Engineer: The target is a LIM zinc-binding domain-containing protein from Lophotrochozoa, represented by this sequence: MPFVPPKVEKCETCGKSVYAAERQEAGGRIYHKLCFKCTVCKITLKLNNYSQADGVLYCKTDYQKNVLAKNAQISM

The starting minibinder is: SEEEEAGVPLPGEPLQARTMVATMREIFRDARRRGASKARLYDIINTMEQIARADGVMTARIRRNLRIMRRLVAAS

Co-folded model of the target and the binder:
């Protein structure tokens, strides 16, 4: 059986190896699905409920509070 | 909805623990569907436990979920 070394991807959050069943790709970065979490409230995220600014992960609520609301207030 | 996938909240349980359990179940189910060996399944479960401990969220729900997964692997 020919052996092709698996591509060992490292989690952006913890730096450890990520295998197929636990792999989450977002924004050109690789994570464990369990390391794919909001930086503010730490809930685990999925592609349908995350946002990202400057490489920082957020849930939609915390993105609204910490990125969008702050940007709108600055222009005032 | 994300709230329905995360399950019913328990008294005093952080939202992080509920969403983590939902993701753990997804990972485990996907790994079994991919034909992961017993050794690979135990490695995946150990990674889940290490992430939960590092995040400080080893709640009763997470401990129970990990215990059930290990029992399923042992019985297979």
């Amino acid at each position: 059986m020919p052996f092709v070394p698996p591509k060992v991807e490292k989690c952006e959050t913890c730096g450890k190896s990520v295998y197929a069943a636990e792999r989450q790709e977002a924004g050109g970065r690789i994570y464990h699905k369990l390391c794919f979490k909001c930086t503010v409230c730490k809930i685990t995220l999925k592609l349908n409920n995350y946002s990202q600014a400057d490489g920082v992960l957020y849930c939609k609520t915390d993105y609204q509070k910490n990125v969008l609301a702050k940007n709108a207030q600055i222009s005032m | 909805s994300e709230e329905e996938e995360a399950g019913v909240p328990l008294p005093g349980e952080p939202l992080q623990a509920r969403t983590m359990v939902a993701t753990m179940r997804e990972i485990f189910r996907d790994a079994r569907r991919r034909g992961a060996s017993k050794a690979r399944l135990y490695d995946i479960i150990n990674t889940m436990e290490q992430i939960a401990r590092a995040d400080g969220v080893m709640t009763a729900r997470i401990r129970r979920n990990l215990r059930i997964m290990r029992r399923l692997v042992a019985a297979s």

Analyst: All structures here, and all judgments of how a change affects binding, are computed rather than measured.

Engineer: The first step is D30->E, in the binder's second helix. What happens?

Analyst: It is predicted to weaken binding greatly. Binder D30 rests against target A21, but the glutamate variant has no reliable modelled placement. The charge is the same and the side chain only one methylene longer, and there are no new contacts to explain the loss. The starting sequence remains the working design.

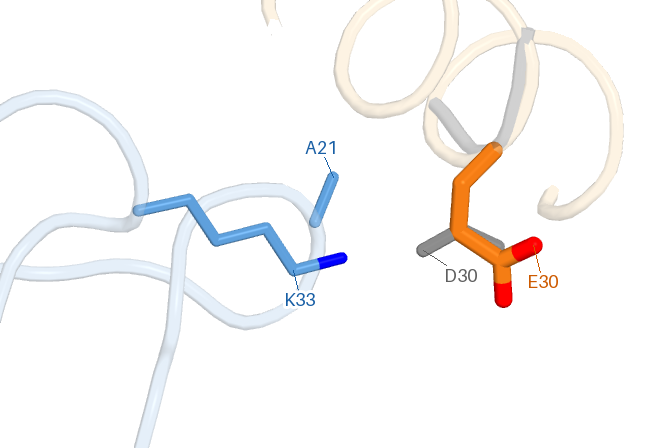
D30->E is overlaid on the earlier design's pose, with the old side chain gray, the new one orange, and target A21 and K33 blue. These views use one predicted model apiece and draw its polar contacts as dashes; only those that persist from model to model count as bonds in the text.

Engineer: What about T23->H, in the same helix?

Analyst: The modelled interface deteriorates, so threonine stays. Binder T23 nestles among target K33, L34 and T44. A histidine ring may be too bulky for that space, though this is an inference, since the variant's position on the target is uncertain.

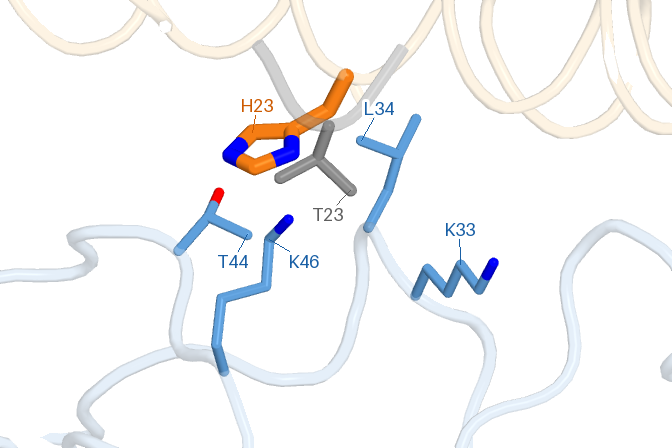
T23->H is shown with target K33, L34, T44 and K46.

Engineer: And R40->E, in the third helix?

Analyst: That gives a predicted gain, and E40 enters the working design. The arginine only grazes target Y19, whereas glutamate packs against it. Binder D43 and I44 also settle against that tyrosine, with D43 forming a hydrogen bond to it. Binder Q16 loses its hydrogen bond to the target's K42 backbone and its contact with I43, but the closer fit around Y19 plausibly outweighs this.

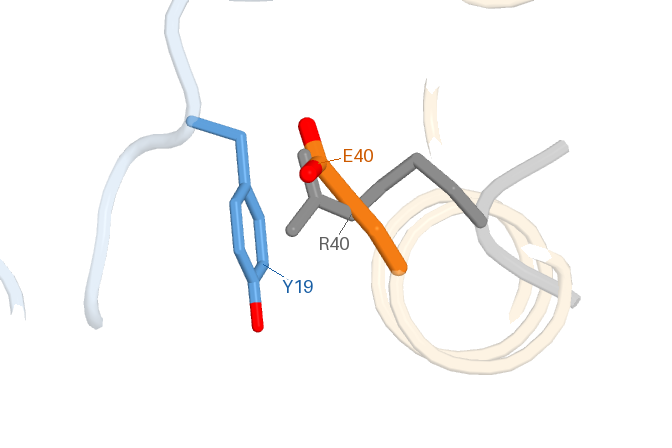
R40->E is shown beside target Y19.

Engineer: How does D30->E fare together with Q50->N, in the third helix?

Analyst: The modelled interface improves greatly, and both changes are carried forward. Binder E30 meets target A21 as aspartate does, while N50 gives up the glutamine's contact with target K16. Relative to the previous working design, binder T19 gains packing against target T44 and a hydrogen bond to its backbone. D30->E alone is unfavorable in the starting sequence, so context seems to matter, but with both E40 and N50 now present, no single change can take the credit.

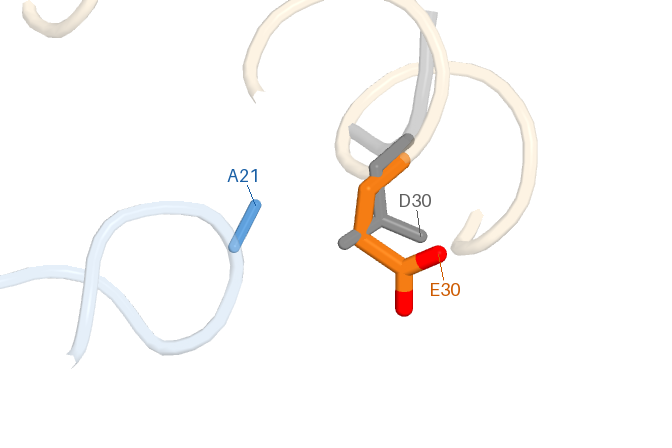
D30->E is shown beside target A21.

Engineer: What do T23->Q and E26->Q do in the second helix?

Analyst: They bring a large predicted loss and are dropped. Binder Q23 still touches target L34 and T44, even hydrogen bonding to T44, but leaves K33. Neutral Q26 cannot keep the salt bridge to target K46. Binder T19 also lets go of target T44, and binder L15 of target I43. Either change could be responsible, and the new hydrogen bond does not compensate.

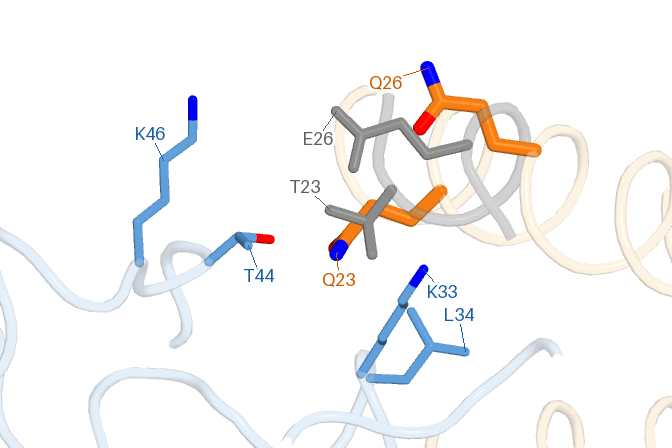
T23->Q and E26->Q appear with target K33, L34, T44 and K46.

Engineer: Staying in that helix, what about T19->E?

Analyst: The predicted effect is negative, so T19 is retained. Threonine lies against target T44 and hydrogen bonds to its backbone, whereas glutamate only brushes target I43 and T44. Binder L15 and T23 lose contacts too. A short side chain with a hydroxyl probably suits this close approach to the backbone better than a long, charged one.

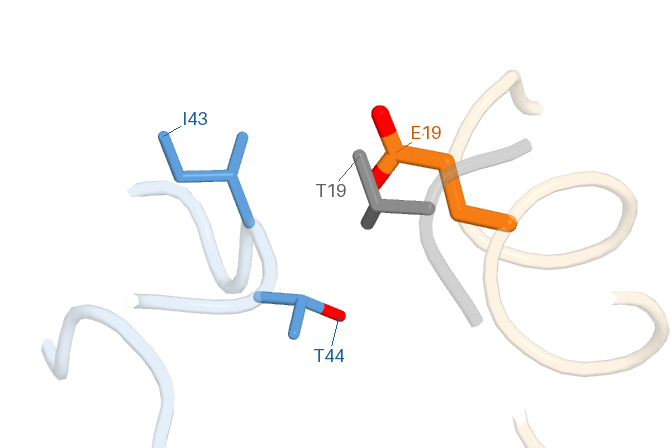
T19->E is shown with target I43 and T44.

Engineer: What does D55->Y do, in the third helix?

Analyst: It is predicted to weaken binding sharply and is not kept. Binder D55 forms a salt bridge with target K37. Tyrosine can lie against that lysine but offers no opposite charge, which suggests that charge pairing is worth more here than a larger packing surface.

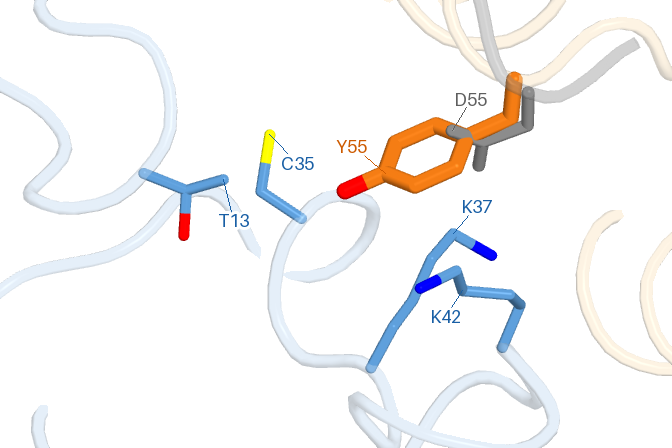
D55->Y is shown among target T13, C35, K37 and K42.

Engineer: Suppose M24->D in the second helix comes with E40->D in the third.

Analyst: The modelled interface deteriorates badly, and neither is adopted. In the working design, binder M24 contacts target L34 and binder E40 contacts target Y19. The variant cannot be placed with confidence. Putting a charge against leucine is likely costly, and a shorter acid may reach the tyrosine less well, but the two effects cannot be separated.

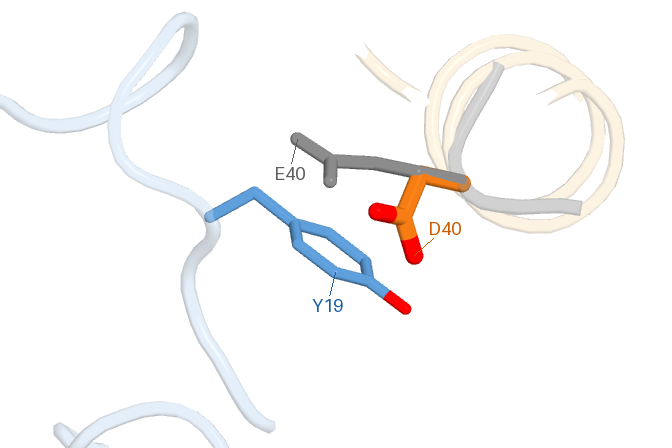
E40->D is overlaid on the earlier design's pose near target Y19.

Engineer: How about D43->F with M48->I, both in the third helix?

Analyst: The predicted loss is large, so the pair is discarded. Binder D43 packs against target Y19 and hydrogen bonds to it, while binder M48 meets target L34. No dependable bound arrangement emerges for the variant. Phenylalanine's side chain cannot make that hydrogen bond, although this step alone does not show which change matters.

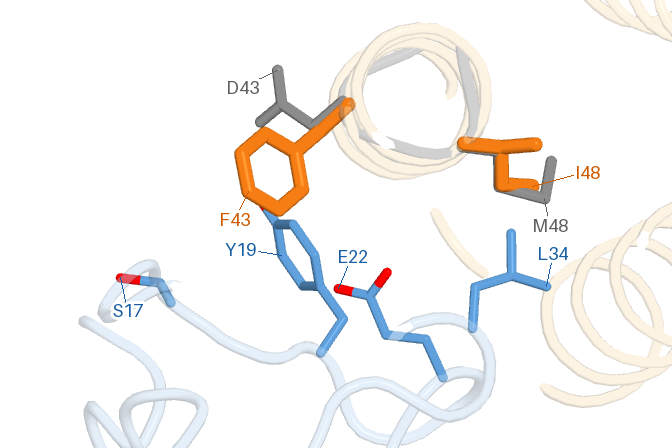
D43->F and M48->I are overlaid on the earlier design's pose with target S17, Y19, E22 and L34.

Engineer: And if M48->I is paired with L15->A, in the second helix?

Analyst: Predicted binding is essentially unchanged, and the working design stays as it is. Binder A15 hardly reaches target I43, which leucine packs against. Binder I48 still meets target L34, which loses binder M24 as a partner but gains I27. Isoleucine thus looks tolerable at position 48, pointing to D43->F as the likelier problem in the previous step.

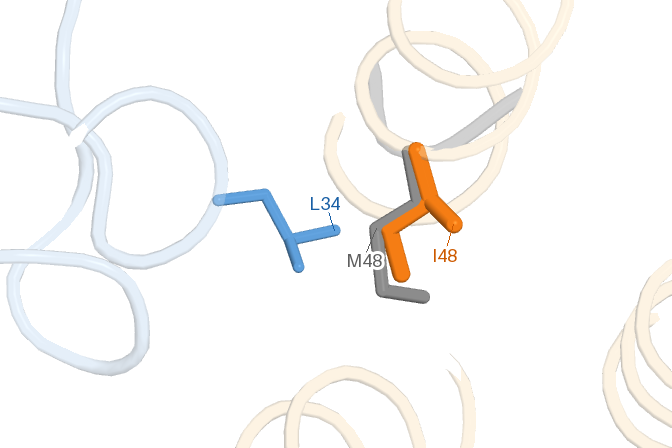
M48->I is shown beside target L34.

Engineer: What comes of I27->L, in the second helix?

Analyst: The predicted effect is strongly negative, so isoleucine stays. Binder I27 sits against target E22 and K33, but leucine keeps only E22, and binder E30 comes away from target A21. The two side chains are equal in size and both hydrophobic, so the position of the branch probably determines the fit.

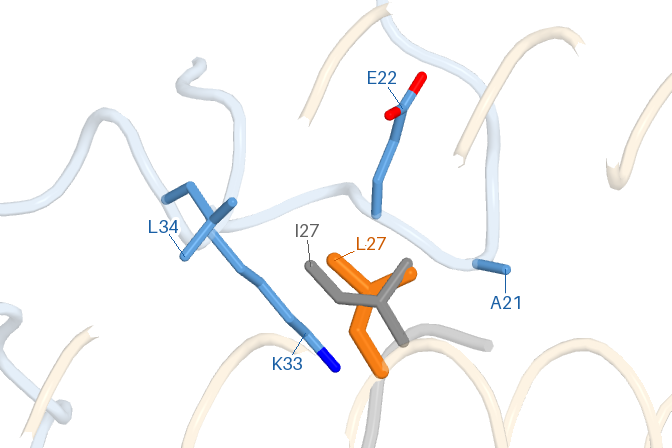
I27->L is shown with target A21, E22, K33 and L34.

Engineer: Further along that helix, what about R34->L?

Analyst: That is a predicted loss, and arginine is kept. Binder R34 spans target A20 and A21, while the leucine replacing it reaches only A21. Arginine makes no salt bridge to the target here, so its advantage may be its reach across this loop.

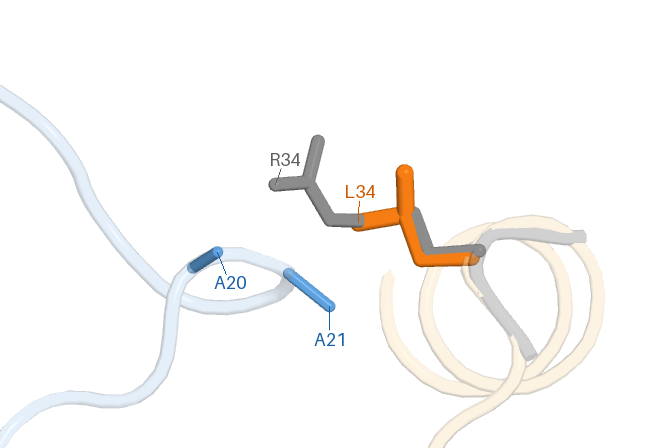
R34->L is shown with target A20 and A21.

Engineer: What happens with L15->F and Q16->Y, early in the second helix?

Analyst: The modelled interface deteriorates markedly, and both are set aside. Binder F15 preserves the contact with target I43, but Y16 only skims target C41, K42 and I43, where glutamine packs against K42. The binder shifts on the target, and its T19 stops packing against target T44. The paired rings may be too bulky for the original seating.

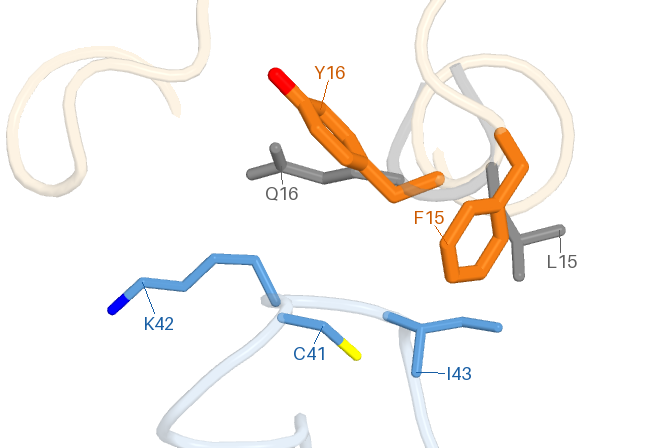
L15->F and Q16->Y appear with target C41, K42 and I43.

Engineer: And I27->L combined with I44->L, in the third helix?

Analyst: Binding is predicted to weaken greatly, so both isoleucines remain. Binder I27 normally contacts target E22 and K33, and binder I44 contacts target Y19, but the variant has no trustworthy docking position. Since I27->L is already very costly alone, this says little about leucine at 44.

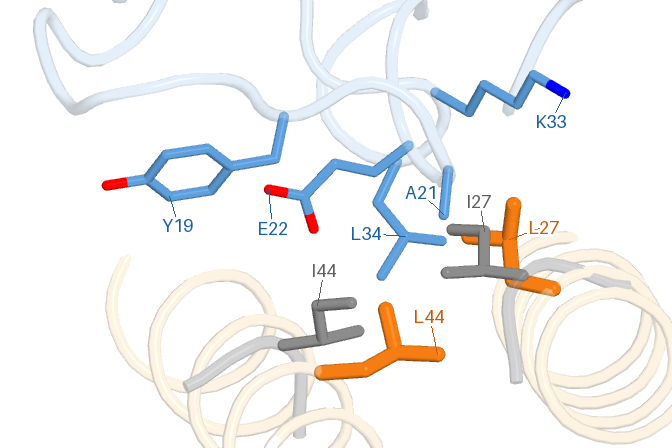
I27->L and I44->L appear with target Y19, A21, E22, K33 and L34.

Engineer: What does I44->M do by itself?

Analyst: Its predicted effect is negative, and it is not taken up. Methionine keeps the contact with target Y19 and adds target E22, while binder T19 loses its packing against target T44. Touching more residues need not mean fitting better, and the stiffer isoleucine may support the tyrosine more effectively.

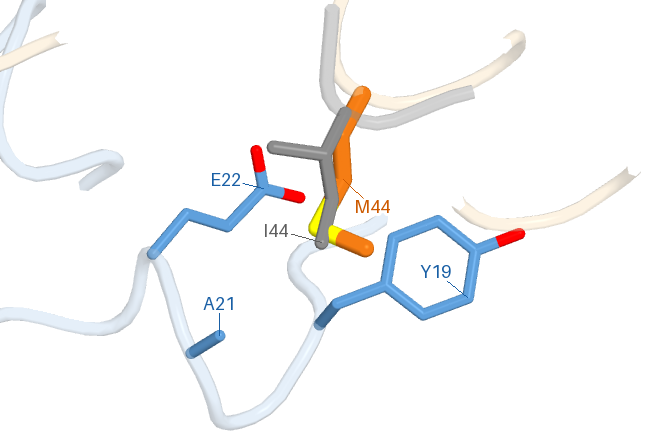
I44->M is shown with target Y19, A21 and E22.

Engineer: How does T19->H fare alongside D55->Y?

Analyst: The modelled interface deteriorates, leaving the working design unchanged. Binder H19 makes no lasting contact, forfeiting threonine's hold on target T44. Binder Y55 lies against target K37 and K42, but the salt bridge is gone. The loss is milder than with D55->Y alone, and the contacts do not clearly explain why.

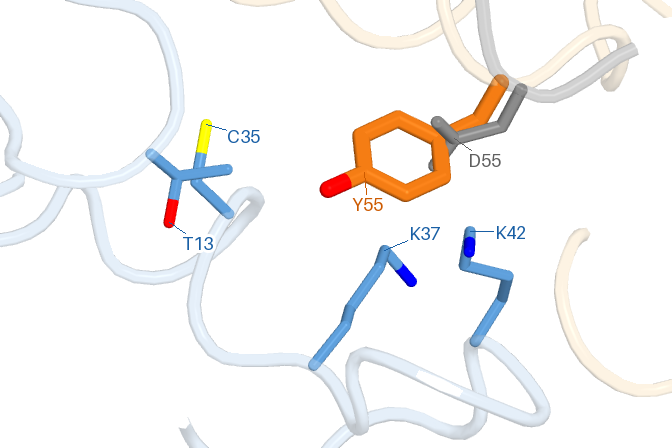
D55->Y appears with target T13, C35, K37 and K42.

Engineer: What about E30->V and A31->V, side by side in the second helix?

Analyst: They produce a large predicted loss and are rejected. Binder E30 rests on target A21, which binder A31 only just reaches. Valine branches close to the backbone, so the pair could crowd this spot or make the helix less stable. The variant's placement is too uncertain to confirm either idea.

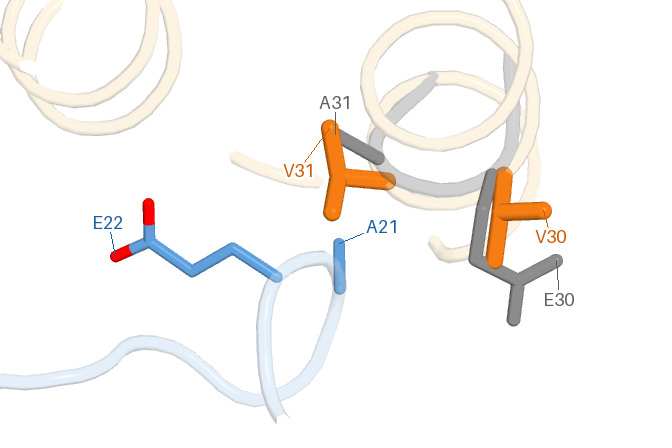
E30->V and A31->V are overlaid on the earlier design's pose near target A21 and E22.

Engineer: In the third helix, what is the effect of E40->V?

Analyst: It is predicted to weaken binding substantially, so glutamate stays. Valine still packs against target Y19, and the contacts do not account for the loss. Glutamate's length, its charge or its greater preference for helices could each contribute.

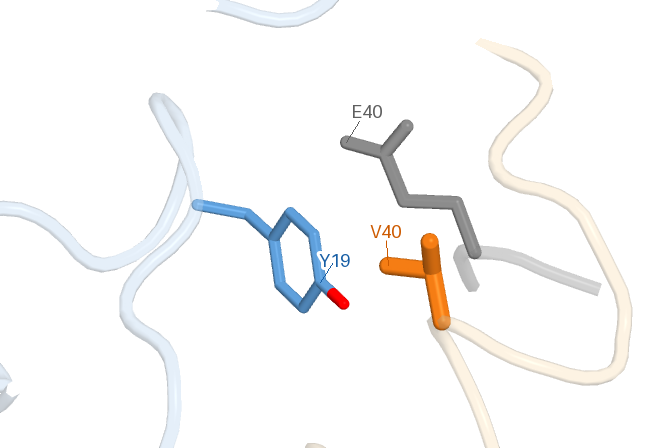
E40->V is shown beside target Y19.

Engineer: And Q16->E with A31->M, both in the second helix?

Analyst: The predicted effect is strongly negative, and neither is carried forward. Binder E16 keeps target K42 and adds I43. Binder M31 packs against target Y19 and A21, where alanine merely grazes A21, and binder I44 gains target E22. These added contacts leave the loss unexplained, and neither change is isolated.

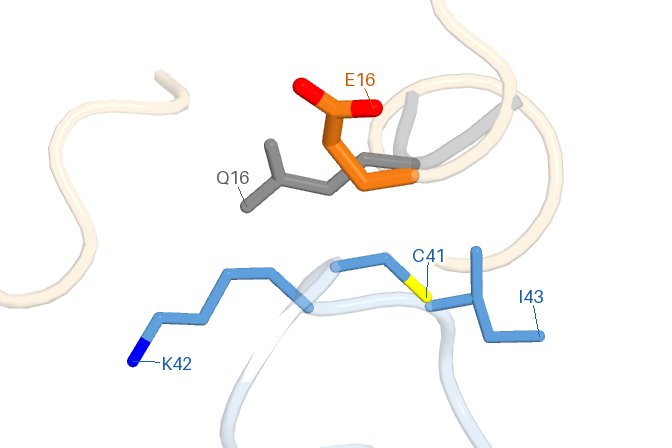
Q16->E is shown with target C41, K42 and I43.

Engineer: Which design comes out best overall?

Analyst: The one carrying R40->E, D30->E and Q50->N. Its interface is modelled with confidence, and it shows a large predicted gain over the start. Its sequence is: SEEEEAGVPLPGEPLQARTMVATMREIFREARRRGASKAELYDIINTMENIARADGVMTARIRRNLRIMRRLVAAS

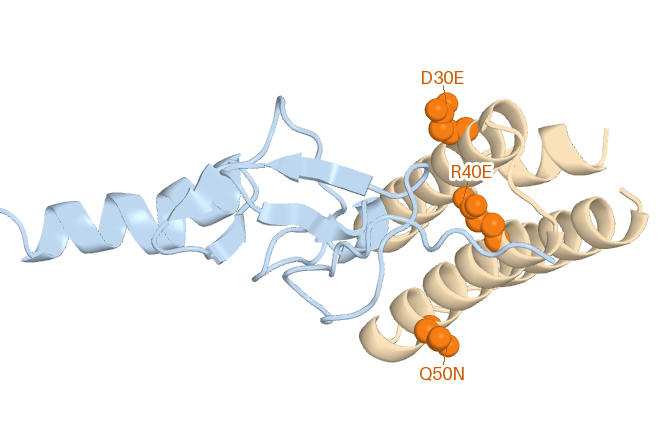
The whole final complex shows the target in pale blue and the binder in pale orange, with side chains that differ from the start as orange spheres.

Engineer: So what does this target want from a binder?

Analyst: The predictions favor two helices that surround target L34 with the binder's hydrophobic M20, M24, M48 and I51, along with a compact T23. Beside them, shape appears important at binder position 27, where isoleucine is much preferred to leucine. Target Y19 is best served by binder E40, a hydrogen-bonding D43 and a branched I44.

They also favor keeping binder T19 against the backbone of target T44, and acids at binder positions 26 and 55 opposite target K46 and K37, with the clearer evidence at 55. A long binder R34 covers target A20 and A21, while binder E30 is favored only in the design that also has E40 and N50.

Binder positions 15 and 48 appear to allow some latitude. The predictions argue against enlarging the binder's threonines at 19 and 23, trading a salt bridge for packing, or putting valine at 40. From paired changes, they more tentatively discourage a charge at 24, larger residues at 31, and aromatic rings at 15, 16 or 43.